# Shaping an Antibody Fv Against a YahF/FdrA-like Protein

A tryptophan, one residue from the end of the target chain, was the most distinctive residue of this binding site. It belonged to a YahF/FdrA-like protein from Enterobacteriaceae, represented here by what may be a single domain. The site also included methionine-bearing helices, a strand and neighboring loops. All structures and outcomes below were computed rather than measured, and real binding may differ.

Target sequence: MSIRIVVKKNTYFDSVSLMSISTRANKLDGVEQAFVAMATEMNKGVLKNLGLLTPELEEAKSGDLMIVIKGASEAANDQTLVAIEDLFTHKEQGGSMKRAMPRLPVRRSMFLTATWR

Starting Fv: VH: EVQLQQPGPVLVKPGASVRMSCKASGYTFTDYPMNWVKQSHGKSLEWIGIIDPEDGETKYNQKFKGKATLTVDTSSSTAYMELNSLTSEDSAVYYCTRNEEFMFGTVVLEYWGQGTSVTVSS VL: DVVLTQTPLSLPVNIGDQASISCKSTKSLLFMFGLSLLDWYLQKPGQSPQLLIYLNLVRLSGVPDRFSGSGSGTDFTLKISRVEAEDLGVYYCFQSREGPTFGSGTKLEIK

Binder residues are labeled VH or VL and numbered sequentially along each chain, not by an antibody numbering scheme. Each variant was built on the running best, initially the starting Fv, and compared with it.

## 1. VH T58Y

Binding to the target under VH T58Y was predicted to be preserved. Neither threonine nor the larger tyrosine made steady target contact from this CDR-H2 position. The pose shifted, and VH Glu101 lost its hydrogen bond to target Tyr12 at no evident cost. The starting Fv remained the running best.

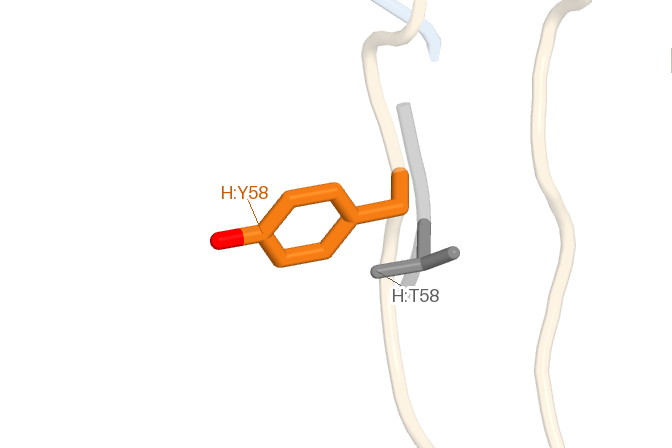
VH T58Y, with no target residue near enough to draw; close-ups show the old side chain in gray, the new one in orange and target residues in blue. Dashes in these pictures mark polar contacts in a single prediction; the text counts only contacts that most of the models share.

## 2. VH E54S and VH F102K

Together, VH E54S and F102K likely disfavored complex formation severely. VH Glu54, in CDR-H2, had lacked a stable contact. VH Phe102, in CDR-H3, had rested against target Met42 and Val46 while its backbone hydrogen-bonded to target Ser15. The variant could not be placed reliably, so its contacts were unknown. A charged lysine facing that nonpolar surface was the more plausible cause, although neither replacement was tested alone. Both were discarded.

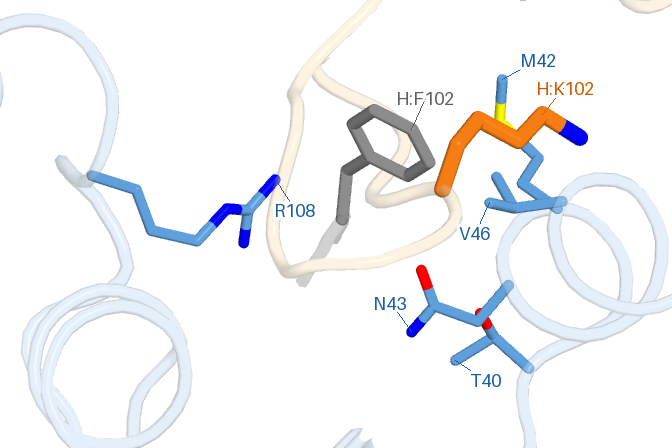
VH F102K, laid onto the earlier pose, beside target Thr40, Met42, Asn43, Val46 and Arg108.

## 3. VH I50T, VL F33A and VL E98I

With VH I50T, VL F33A and VL E98I, the modelled binder held the target less firmly. VL Phe33, in CDR-L1, had packed against target Asn26, Phe35 and Leu50, whereas alanine only grazed target Gln33. VH Thr50 gained contact with target Met110, and VL position 98 stayed peripheral.

The shifted pose added contacts, including a salt bridge between VH Glu54 and target Arg107, but lost the hydrogen bonds to target Tyr12 and Ser15. Removing the aromatic ring may have outweighed the gains. None of the three replacements was kept.

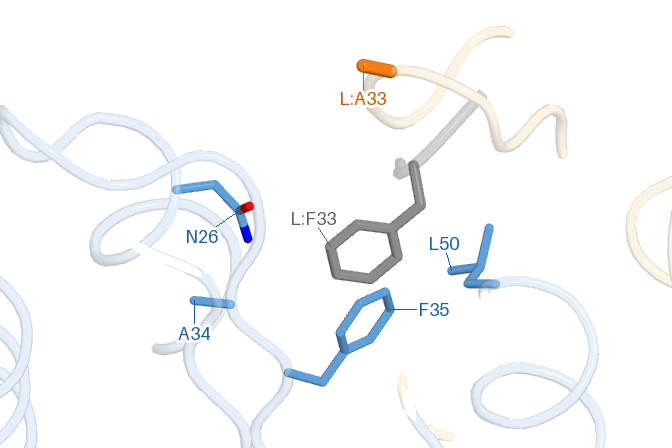
VL F33A with target Asn26, Ala34, Phe35 and Leu50.

## 4. VH N99D

The computed binding outcome for VH N99D, against the running best, was a wash. This CDR-H3 asparagine had only brushed target Ser109, and aspartate found no steady partner. The pose moved and again lost the hydrogen bonds to target Tyr12 and Ser15, suggesting that their loss alone did not explain the previous result. Asparagine was retained.

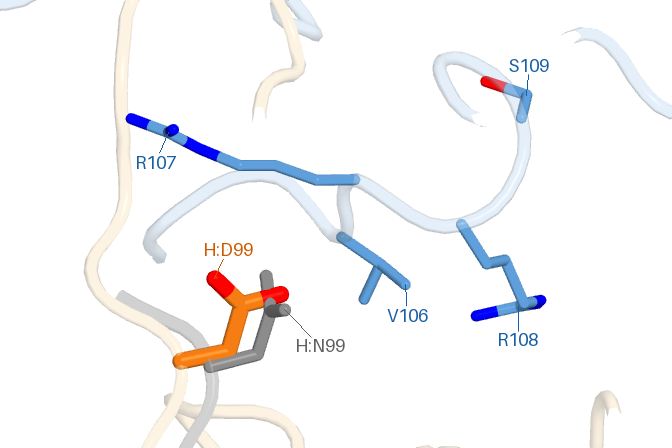
VH N99D with target Val106, Arg107, Arg108 and Ser109.

## 5. VH I50L, VH E100W and VL F33L

One would expect the variant combining VH I50L, VH E100W and VL F33L to bind more weakly than the running best. VH Leu50 made no lasting contact, and VH Trp100 lay against target Met42 as glutamate had. VL Leu33 still reached target Phe35 and Leu50 but traded target Asn26 for Gln33.

As the pose shifted, VH Phe102 left target Met42, and VH Met103 lost its backbone hydrogen bond to target Asn43. The bulky tryptophan may have crowded CDR-H3, or leucine may have fitted less well than a flat ring. The set was dropped.

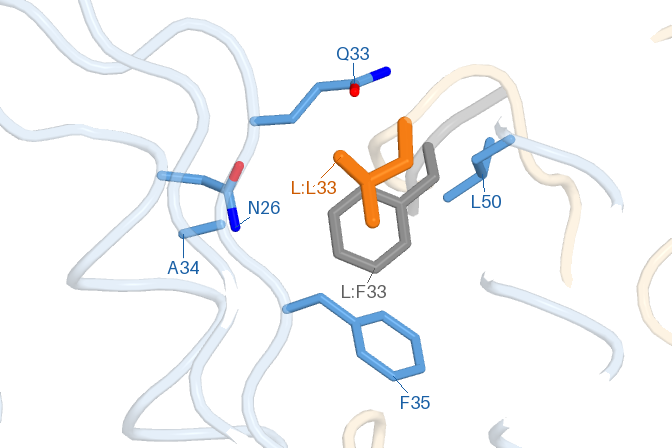
VL F33L with target Asn26, Gln33, Ala34, Phe35 and Leu50.

## 6. VH T58N and VH F104L

Predicted binding under VH T58N and F104L was impaired. VH position 58 again made no steady contact. In CDR-H3, VH Phe104 had packed against target Val46, but leucine merely skimmed target Met19. The altered pose also separated VH Phe102 from target Val46 and broke the bond to target Tyr12. Poorer coverage of the valine was a reasonable, though unproven, explanation. Neither replacement was carried forward.

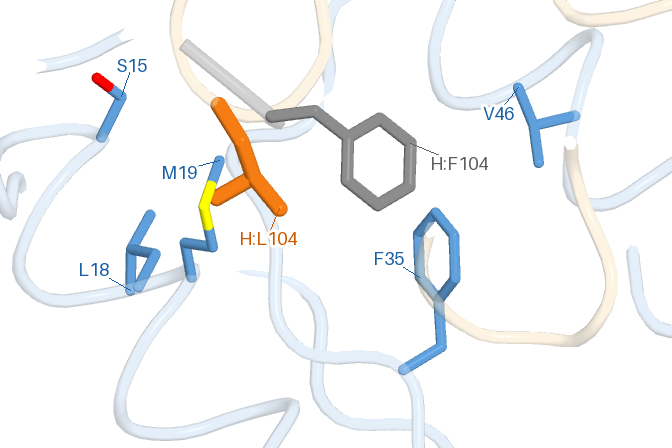
VH F104L with target Ser15, Leu18, Met19, Phe35 and Val46.

## 7. VL F33Y

VL F33Y likely favored complex formation. Tyrosine kept the packing against target Phe35 and Leu50, though not Asn26, and added a hydrogen bond to the backbone of target Ala34. Elsewhere, VH Ile50 met target Trp116 and the bond to target Tyr12 disappeared.

Because it was made alone, this replacement could be credited with the gain. The ring presumably preserved the nonpolar fit while the hydroxyl satisfied a backbone group on the strand. This variant became the running best.

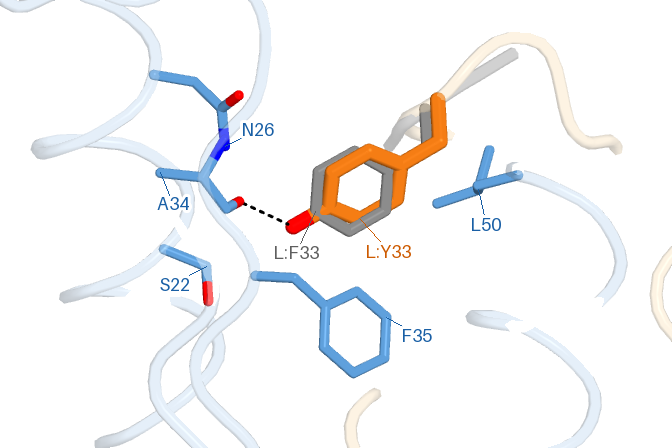
VL F33Y with target Ser22, Asn26, Ala34, Phe35 and Leu50.

## 8. VH G105A and VH E110Q

With VH G105A and E110Q, the binder was predicted to hold the target more firmly. VH Gly105 had lightly touched target Ser15 and Thr113. Alanine packed against target Ser15 and Ser109, and its backbone hydrogen-bonded to the latter. VH position 110 remained at the margin of target Met42.

VH Met103 exchanged target Ala37 for Val46, which VL Leu55 also reached. The added methyl group may have filled a gap or steadied CDR-H3, but removal of the glutamate charge could also have helped. Both replacements entered the running best.

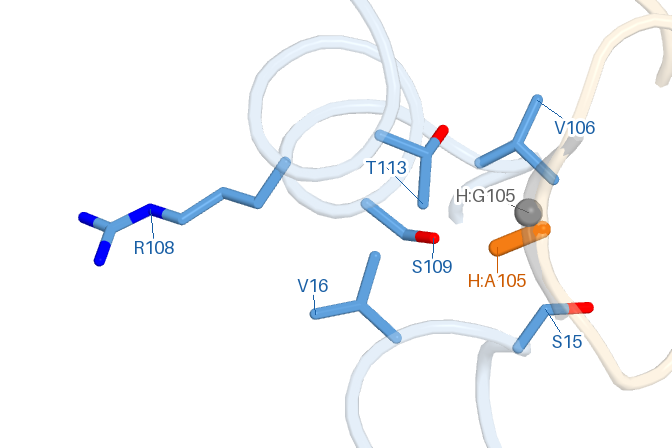
VH G105A with target Ser15, Val16, Val106, Arg108, Ser109 and Thr113.

## 9. VH P33D and VL G99A

For VH P33D with VL G99A, the predicted binding outcome was neither gain nor loss. In CDR-H1, proline had packed against target Val106, whereas aspartate only brushed target Ser109. In CDR-L3, alanine turned glycine's glancing contact with target Trp116 into packing. VH Ala105 lost its hydrogen bond to target Ser109. These small effects may have canceled, and the running best was unchanged.

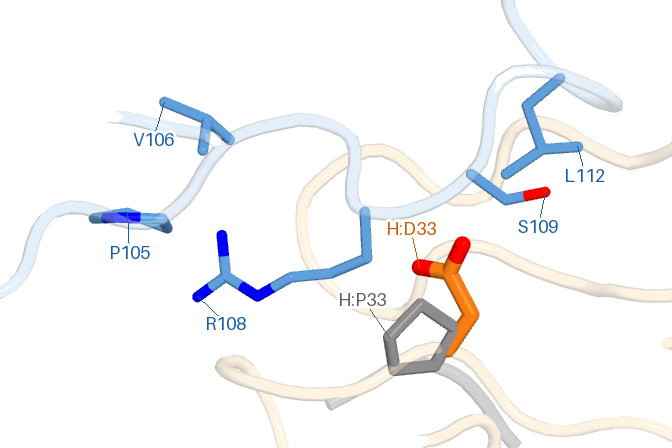
VH P33D with target Pro105, Val106, Arg108, Ser109 and Leu112.

## 10. VL V58A

One would expect the VL V58A variant to bind about as tightly as the running best. This CDR-L2 valine had leaned on target Gly45 and Asn49, which alanine scarcely reached. VL Leu60 meanwhile gained contact with target Met42. Either the valine contributed little or the new contact compensated. Valine stayed.

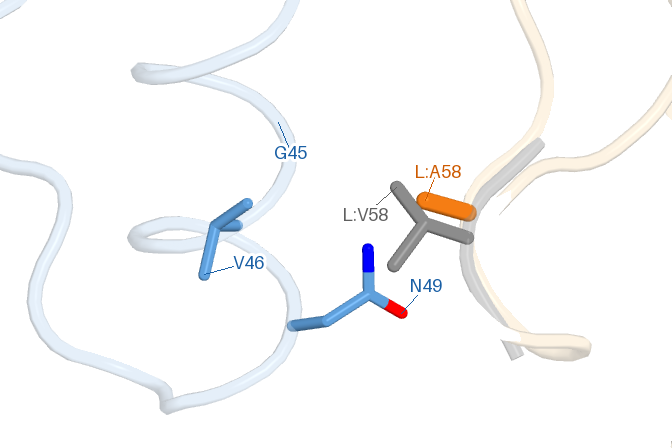
VL V58A with target Gly45, Val46 and Asn49.

## 11. VL L35P

Modelled binding under VL L35P was severely impaired. Leucine had made only faint contact with target Val46 and Asn49, and proline made no steady contact, so direct packing hardly explained the loss.

Nearby in CDR-L1, however, VL Met32 left target Ser22 and VL Tyr33 lost its bond to target Ala34. CDR-H3 gained contacts with target Ser15, Ala37 and Thr40 but lost its bond to Ser109. Proline restricts the backbone and lacks an amide hydrogen, so it probably distorted CDR-L1. The replacement was rejected.

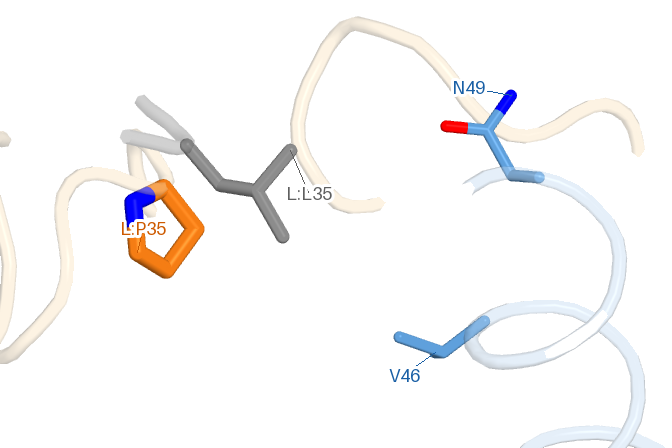
VL L35P with target Val46 and Asn49.

## 12. VH E54S, VH E101D and VH T106S

The combination of VH E54S, E101D and T106S likely favored complex formation. In the running best, VH Glu101 only grazed target Ser15, Met38 and Thr40. The shorter aspartate hydrogen-bonded to both target Tyr12 and Ser15, perhaps because it held its carboxylate at a better distance from their hydroxyls.

VH Ser54 gave up a faint contact with target Arg107, and VH Ser106 brushed target Leu112. VL Leu60 reached target Met42, while VH Ala105 lost its bond to target Ser109. Aspartate offered the clearest explanation but was not tested alone. All three replacements joined the running best, and the tolerance of E54S here pointed further toward F102K as the problem in variant 2.

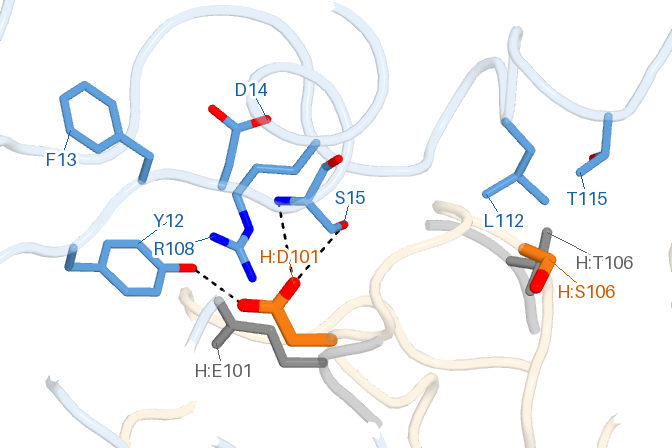
VH E101D and T106S with target Tyr12, Phe13, Asp14, Ser15, Arg108, Leu112 and Thr115.

## 13. VL R97Y

With VL R97Y, the modelled binder held the target about as firmly as before. Arginine had no steady partner from this CDR-L3 position, while tyrosine lay against target Ala114 in a shifted pose. One small contact on the target's terminal loop apparently added little, and arginine was kept.

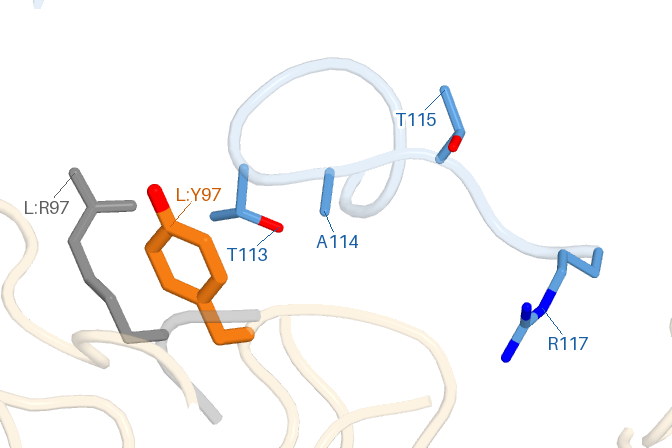
VL R97Y with target Thr113, Ala114, Thr115 and Arg117.

## 14. VH F102D and VL G99A

The computed binding outcome for VH F102D with VL G99A, relative to the running best, was a loss. Aspartate surrendered the phenylalanine's packing against target Met42 and Val46 and only skimmed target Ser15 and Asn43. VH Met103 also lost its packing against target Asn43.

VL position 99 touched target Trp116 lightly before and after, and G99A had been tolerated in variant 9. The likelier cause was therefore the exchange of a ring for a charge, as in variant 2. Neither replacement was adopted.

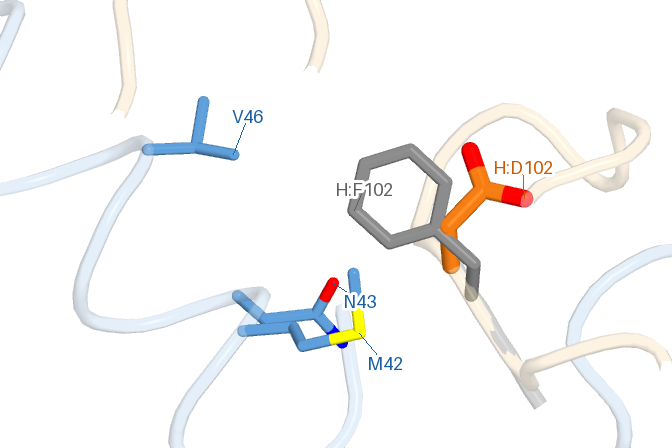
VH F102D with target Met42, Asn43 and Val46.

## The final design

Variant 12 was the best overall, with a confidently modelled interface and much better predicted binding than the starting Fv. It carried VL F33Y and VH E54S, E101D, G105A, T106S and E110Q.

Final Fv: VH: EVQLQQPGPVLVKPGASVRMSCKASGYTFTDYPMNWVKQSHGKSLEWIGIIDPSDGETKYNQKFKGKATLTVDTSSSTAYMELNSLTSEDSAVYYCTRNEDFMFASVVLQYWGQGTSVTVSS VL: DVVLTQTPLSLPVNIGDQASISCKSTKSLLFMYGLSLLDWYLQKPGQSPQLLIYLNLVRLSGVPDRFSGSGSGTDFTLKISRVEAEDLGVYYCFQSREGPTFGSGTKLEIK

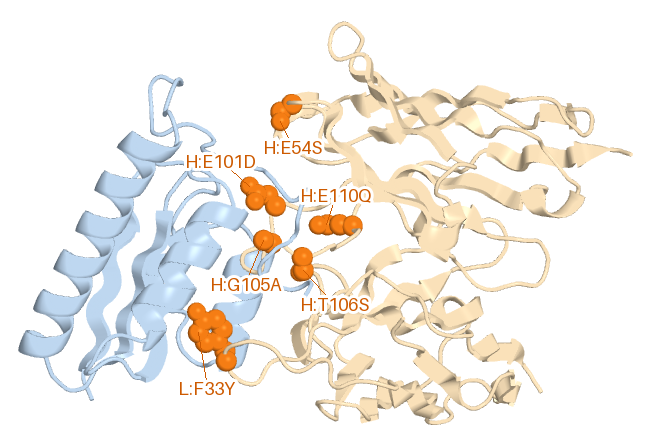
The final complex, with the target in pale blue, the binder in pale orange and side chains that differ from the start as orange spheres.

## What the predictions favored

The predictions favored nonpolar coverage of target Met42 and Val46, supplied chiefly by VH Phe102, Met103 and Val108 and by VL Tyr54, Leu55 and Leu60. At VL position 33 they favored tyrosine, which in the final model packed against target Phe35 and Leu50 and hydrogen-bonded to Asn26 and the Ala34 backbone. VL Phe31 and Met32 covered target Met19 and Ser22, while VH Trp47, VH Lys59 and VL Pro100 flanked target Trp116.

Near target Ser15, compact side chains appeared suitable: aspartate at VH 101 for hydrogen bonds to target Tyr12 and Ser15, and alanine at VH 105 for close packing. Both arrived with other replacements, so their individual value remained an inference.

The clearest thing to avoid was proline at VL 35. Variants with a charge at VH 102, or without the aromatic ring at VL 33 or VH 104, also had weaker predicted binding, though each carried other changes. Single replacements at the edges, at VH 58, VH 99, VL 58 and VL 97, made little predicted difference.